Scientist: How does a small protein grip a surface that mixes strand edges, greasy helix faces and charged loops? Each hydrogen bond to water that it displaces needs repaying. Our target is a Mur ligase C-terminal domain-containing protein from Acidobacteriota.

The target sequence is MINDSYNSNPEALISMATTLIESSPGATRRIVIAGEMLELGEDASDIHRETGERIAAMDVDVIIGVRGFGRDLASGAADAGFADARFADDSEMAARILMDEIKPGDVVLVKGSRGVRTEIVTERLLEKYELVQTVST

The starting minibinder is RLVKVYFEVDGQEYEFEFREYYDEDIGYRIRLTEATVYRDKDGNYLFLFEWEDTDDDEKAYIFIKYSL

This is the structural model for those sequences.
């Protein structure tokens, strides 16, 4: 096997965005926070742009690209006509944006390469909540 | 593959259904690993679904914010 996909892959992001949409038929707004995909080599900018264009065609309302080539992802979406594509310099900024804007009825996808630390978004949001119940799958 | 998650919280029932993706060339790509419900001080629920990308050692999160 030539490619075993040890690096970030836009198909994983697209698959998760599809899952977000399929699982939320009652959503008032769908938000995608996509961290920079790392280790994509010299094609990284083009790959991010194309990924942004693909997400822009999906049934989502907000796209936020995070750090580095996340700017190209947001630009690709915007250039394809997507109304609300944004860039955040890092995960702390993305978290601040989300916390200021999240409302009941919102559904949010957060995904990114480990080095982008997009889990910070999750951590900041959860600071205002009390755990009630956990199930494992 | 479809996965259902069920919560019963404060006398109310919530059910969510997700599709896990399997790629024949690289195996499981995206799997739901944990599901949690949180509540803020105003009684609004946040449902958090944690996903593992077994290919990249990456996690993904889906949040669903409810209120009635």
């Amino acid at each position: 096997m030539i490619n075993d996909s040890y690096n970030s892959n836009p198909e994983a992001l697209i698959s998760m965005a599809t899952t977000l949409i399929e699982s939320s038929p009652g959503a008032t707004r769908r938000i995608v926070i996509a961290g920079e995909m790392l280790e994509l080599g010299e094609d990284a900018s083009d790959i991010h742009r194309e990924t942004g264009e693909r997400i822009a065609a999906m049934d989502v309302d907000v796209i936020i690209g995070v750090r580095g080539f996340g700017r190209d992802l947001a630009s690709g979406a915007a250039d394809a006509g997507f109304a609300d594509a944004r860039f955040a310099d890092d995960s702390e900024m993305a978290a601040r944006i989300l916390m200021d804007e999240i409302k009941p009825g919102d559904v949010v996808l957060v995904k990114g390469s480990r080095g982008v630390r997009t889990e910070i978004v999750t951590e900041r949001l959860l600071e205002k909540y009390e755990l009630v119940q956990t199930v494992s799958t | 593959r479809l996965v259902k998650v069920y919560f019963e919280v404060d006398g109310q029932e919530y059910e969510f259904e997700f599709r896990e993706y399997y790629d024949e060339d690289i195996g499981y790509r995206i799997r739901l690993t944990e599901a949690t419900v949180y509540r803020d001080k105003d009684g609004n629920y946040l449902f958090l679904f944690e996903w593992e990308d077994t290919d990249d050692d990456e996690k993904a999160y889906i949040f669903i914010k409810y209120s009635l």

Colleague: All structures and binding effects here are computed, not measured. Binder strand 3 pairs with the target's Glu130 to Val135, and strand 5 with its Gly105 to Val110. Binder side chains cover the target helices around Met16 and Thr122.

Scientist: What do the swaps R29K, L46V, W51M and D56N do?

Colleague: The variant scores level with the parent sequence, our best so far, which stays. On binder strand 4, the smaller Val46 keeps target Tyr129 but loses Leu125, while Met51 keeps target Met16 but loses Thr19. Binder positions 29 and 56 make little contact either way.

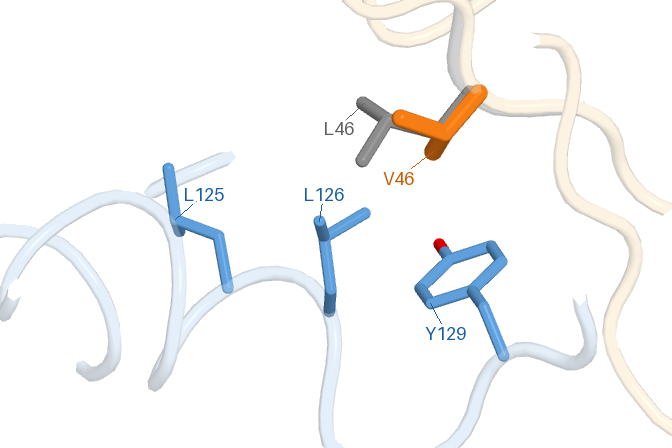
L46V is shown with the old side chain gray, the new one orange, and target Leu125, Leu126 and Tyr129 blue. Only one of the repeated predictions is pictured each time, with dashes for its possible hydrogen bonds; the text counts only contacts that most of the models share.

Scientist: And F18N, on strand 2?

Colleague: Predicted binding is essentially unchanged. The ring lies against target Thr19 and Ser23, whereas asparagine only grazes Ser23, so that packing seems dispensable.

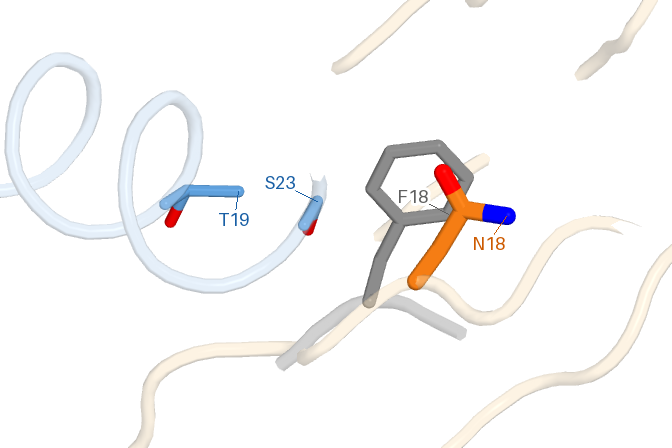
F18N appears beside target Thr19 and Ser23.

Scientist: What about I30M, T36V, E58S and I64P?

Colleague: They score about the same. Binder Ser58 replaces a salt bridge to target Lys111 with a hydrogen bond. Met30 and Val36 add contacts with target Lys111 and Thr134 respectively, perhaps compensating, and Pro64 still meets target Val107.

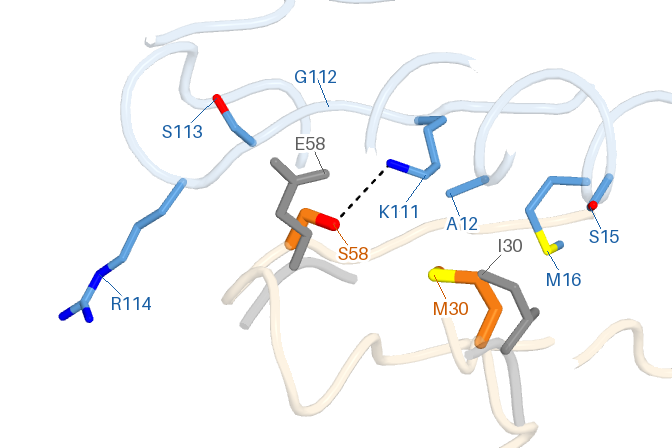
E58S and I30M are drawn with target Ala12, Met16, Lys111 and Ser113.

Scientist: L32A, A35R, R39I and K65R?

Colleague: This variant is predicted to bind far more weakly. Binder Ala32 stops packing against target Thr137, and Arg65 loses target Ile102, yet every swapped position keeps its backbone hydrogen bonds. These modest changes don't explain so large a drop.

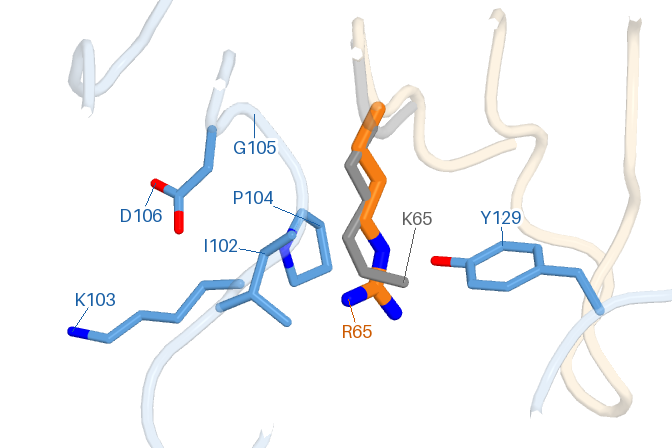
K65R sits near target Ile102, Lys103, Pro104 and Tyr129.

Scientist: How do Y6I, D55K, K65N and Y66K fare?

Colleague: They score on a par with the parent sequence. Binder Lys55, in a loop, gains a salt bridge to target Asp4, while Asn65 gives up lysine's packing along target Ile102 to Pro104 and its hydrogen bond to Tyr129. Gain and loss may cancel. Binder positions 6 and 66 are peripheral.

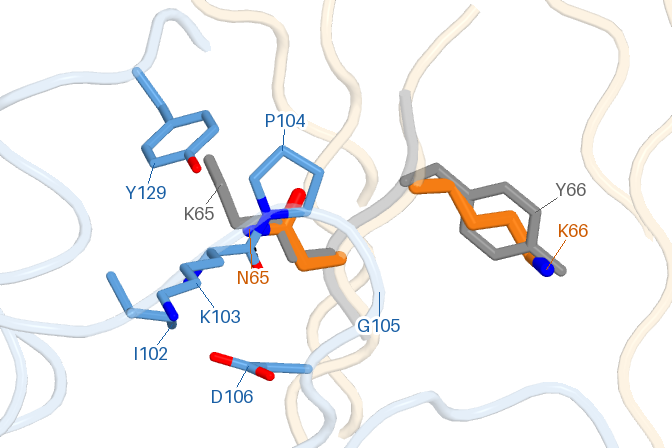
K65N and Y66K appear with target Lys103, Pro104 and Tyr129.

Scientist: And R29K, E34D, I64R and Y66F?

Colleague: Predicted stability hardly moves. Binder Arg64 keeps target Val107 and hydrogen-bonds to the backbone of Ser23, while the shorter Asp34 loses target Thr134.

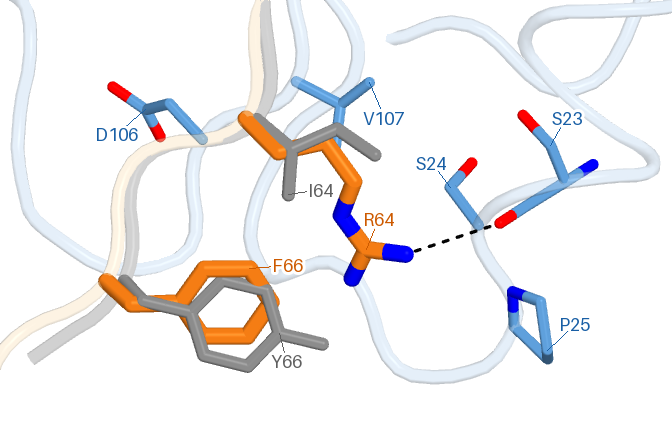
I64R and Y66F are shown with target Ser23, Ser24 and Val107.

Scientist: What does F63L do?

Colleague: It is predicted to bind more tightly, and becomes the parent sequence. On strand 5, leucine keeps target Val108 and Thr122 but gives up Val110 and Leu125, while binder Tyr61 now settles against Val110. A smaller hydrophobic side chain may fit more comfortably between the target's strand and helix, despite touching less.

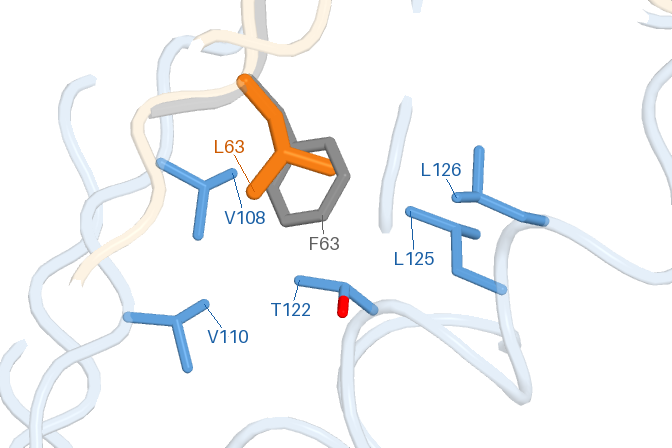
F63L is drawn among target Val108, Val110, Thr122 and Leu125.

Scientist: From there, R39A, D40Q, W51I and D57Q?

Colleague: The variant scores below its parent. Binder Ala39 loses the salt bridge to target Glu130 and contact with Val132, Gln57 loses the bridge to target Arg114, and Ile51 loses target Thr19. Binder Gln40 adds target Lys128. Lost charge pairing is a plausible cause, though no swap is isolated.

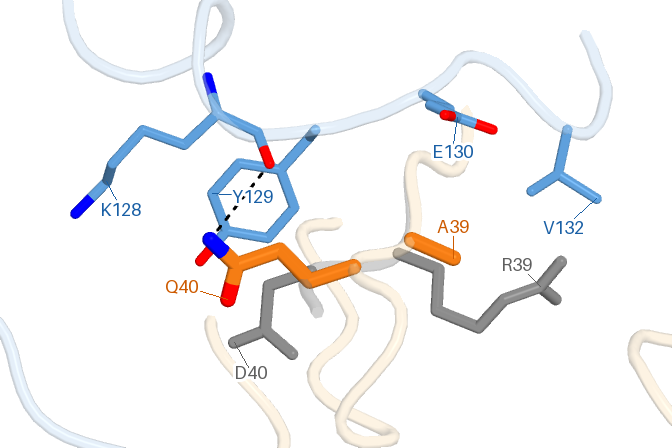
R39A and D40Q appear beside target Lys128, Tyr129, Glu130 and Val132.

Scientist: What of F18S, Y21D, L32V and E58M?

Colleague: They are predicted to destabilize the complex greatly. Removing the strand 2 rings strips packing from the target helix between Ser15 and Ser23. Binder Met58 touches target Lys111 but cannot pair with its charge, while Val32 keeps target Thr137. Similar losses are tolerated separately in earlier variants, so their combination may be what costs.

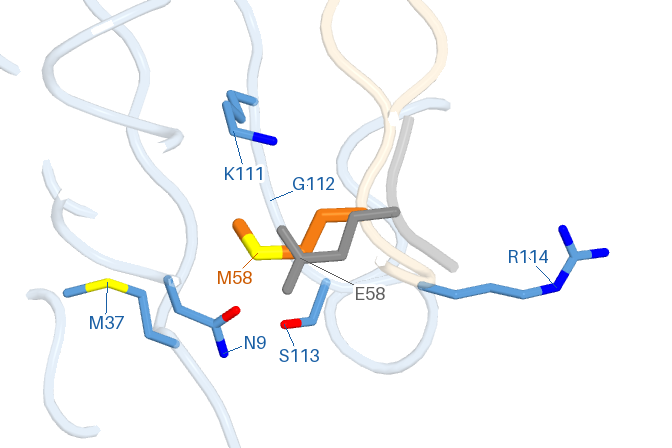
E58M is shown with target Asn9, Lys111, Gly112 and Ser113.

Scientist: R39A, D53Q, K59F and L63S?

Colleague: This set is predicted to bind more weakly. Binder Ser63 keeps its backbone pairing but no longer packs against target Val108 and Thr122, probably being too small and polar. Binder Phe59 reaches target Arg114, but the salt bridges to that arginine and to target Glu130 disappear. Binder position 53 stays marginal. The blame may be shared.

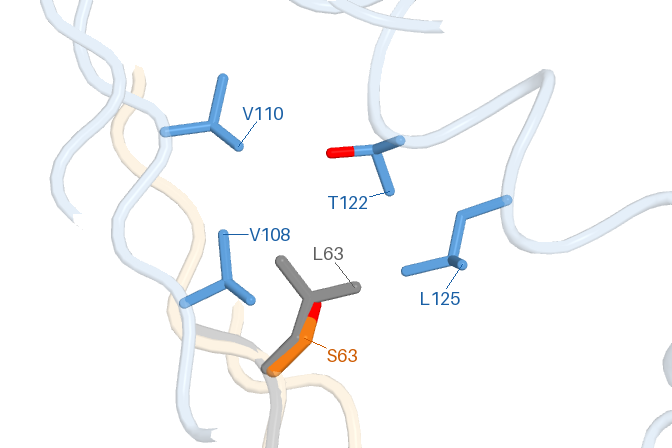
L63S sits among target Val108, Val110, Thr122 and Leu125.

Scientist: How about Y21F, E34S, D56T and Y66F?

Colleague: They score much like the parent sequence. Binder Phe21 still covers target Ser15 and Thr18, suggesting the hydroxyl is unnecessary. Ser34 loses target Thr134, and Thr56 picks up target Tyr6.

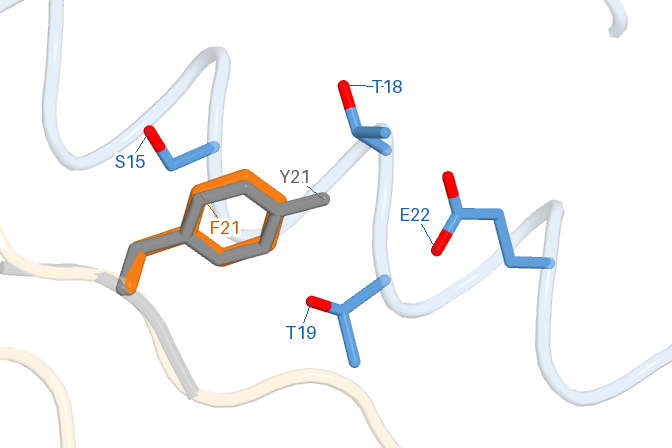
Y21F appears beside target Ser15 and Thr18.

Scientist: And Y6G, Y21Q, D40F and D57Q?

Colleague: These score below the parent. Binder Gln21 loses target Thr18, and Gln57 forfeits the salt bridge to target Arg114, although Phe40 adds target Lys128. Glycine might also loosen binder strand 1. Their separate effects are unclear.

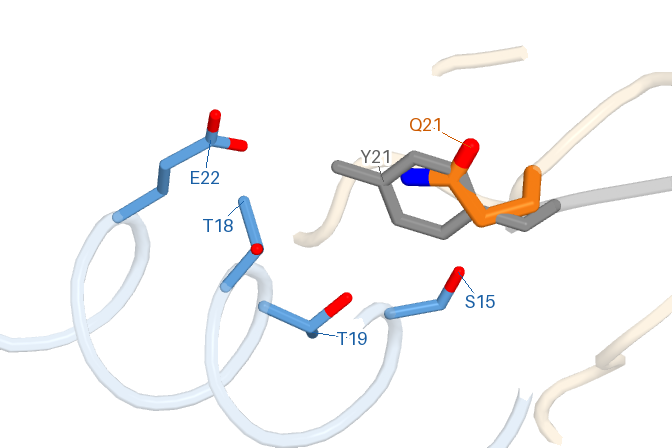
Y21Q is drawn with target Ser15, Thr18 and Glu22.

Scientist: What happens with R19E, Y21E, I26R and K59L?

Colleague: Predicted binding holds steady. Binder Glu19 turns a salt bridge with target Glu22 into a meeting of like charges. Meanwhile Glu21 hydrogen-bonds to target Ser15, Leu59 reaches target Arg114, and Arg26 leaves target Glu11. The gains may offset the losses, or water may screen the repulsion.

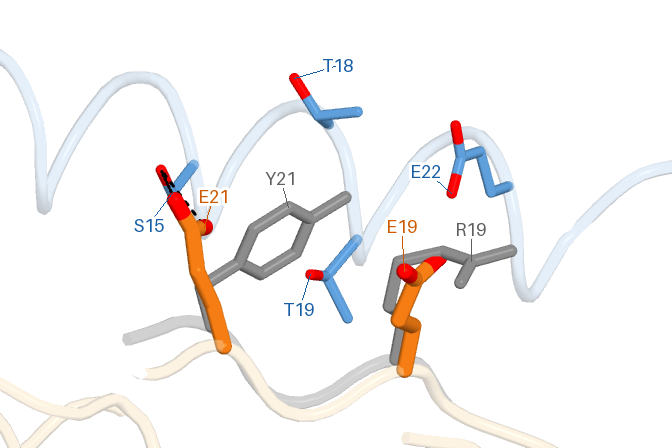
Y21E and R19E are shown with target Ser15, Thr19 and Glu22.

Scientist: L46F, W51F, D55K and D56N?

Colleague: Together they are predicted to stabilize the complex, and all enter the parent sequence. Binder Phe46 keeps target Leu125 and Tyr129 and extends to Ile102 and Leu126, plausibly filling that hydrophobic patch better. Phe51 preserves tryptophan's contacts with target Met16 and Thr19. In the binder loop, positions 55 and 56 go from scarcely engaged to a salt bridge with target Asp4 and a hydrogen bond with target Ser8, respectively. No single swap can claim the credit, and both loop swaps also occur in neutral variants.

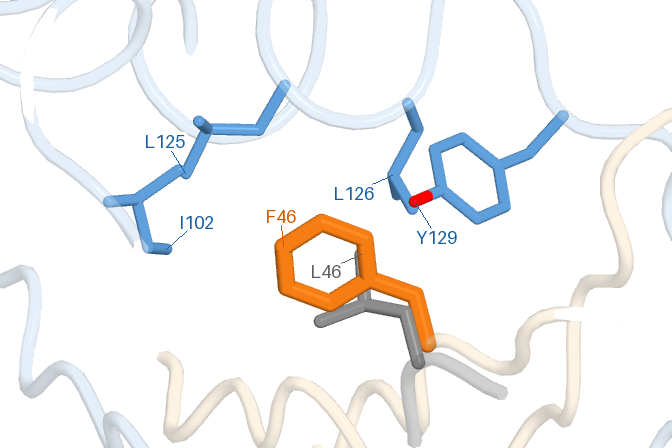
L46F appears among target Ile102, Leu125, Leu126 and Tyr129.

Scientist: What about L63V?

Colleague: It scores about level, so leucine stays. Valine keeps the backbone pairing with target Val108 but loses packing against Val108, Thr122 and Leu126. Its natural preference for strands might compensate.

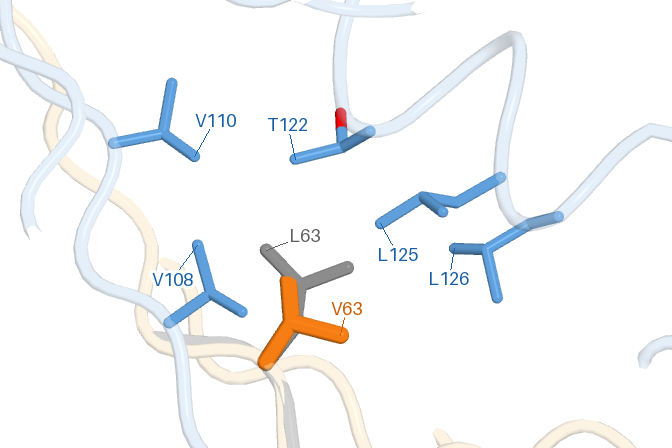
L63V is drawn with target Val108, Thr122 and Leu126.

Scientist: And K65L?

Colleague: Predicted affinity is similar, and lysine stays. Leucine loses the hydrogen bond to target Tyr129 but still lies along Ile102, Lys103 and Pro104, so a charge seems optional here.

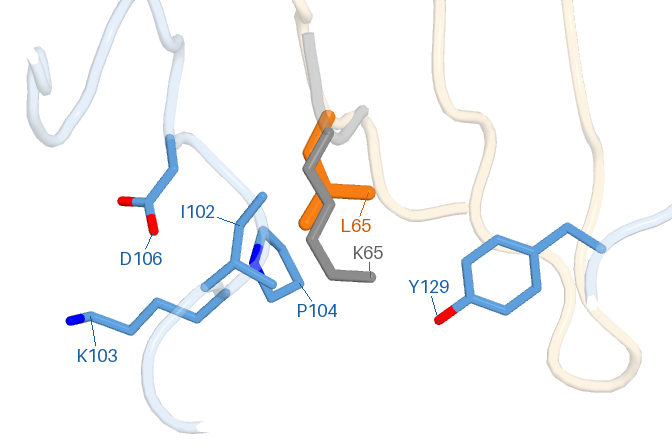
K65L sits beside target Ile102, Lys103, Pro104 and Tyr129.

Scientist: Which design comes out best?

Colleague: The one carrying F63L, L46F, W51F, D55K and D56N. It scores far above the start, with a confidently predicted interface.

Its sequence is RLVKVYFEVDGQEYEFEFREYYDEDIGYRIRLTEATVYRDKDGNYFFLFEFEDTKNDEKAYILIKYSL

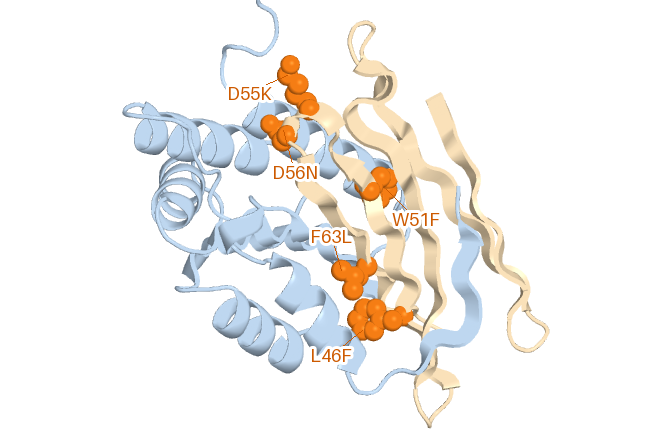
The final complex shows the target pale blue, the binder pale orange, and side chains changed from the start as orange spheres.

Scientist: So what does this target want from a binder?

Colleague: The predictions favor backbone pairing along both target strands, through binder positions 33 to 39 and 61 to 65, backed by hydrophobic packing. Binder position 63 prefers leucine to phenylalanine, with valine comparable to leucine. As a group, binder Phe46, Phe51, Lys55 and Asn56 are favored, putting rings on the target helices and polar partners by target Asp4 and Ser8.

The best model also pairs binder Asp57 and Glu58 with target Arg114 and Lys111, and keeps binder Arg39 against target Val132. Binder position 65 accepts lysine or leucine. The warnings come from combined swaps, so they are tentative: avoid serine at 63, alanine at 39, losing the acid at 57, or removing the rings at 18 and 21 along with the acid at 58. The combination of L32A, A35R, R39I and K65R is also strongly disfavored, even with its backbone pairing intact.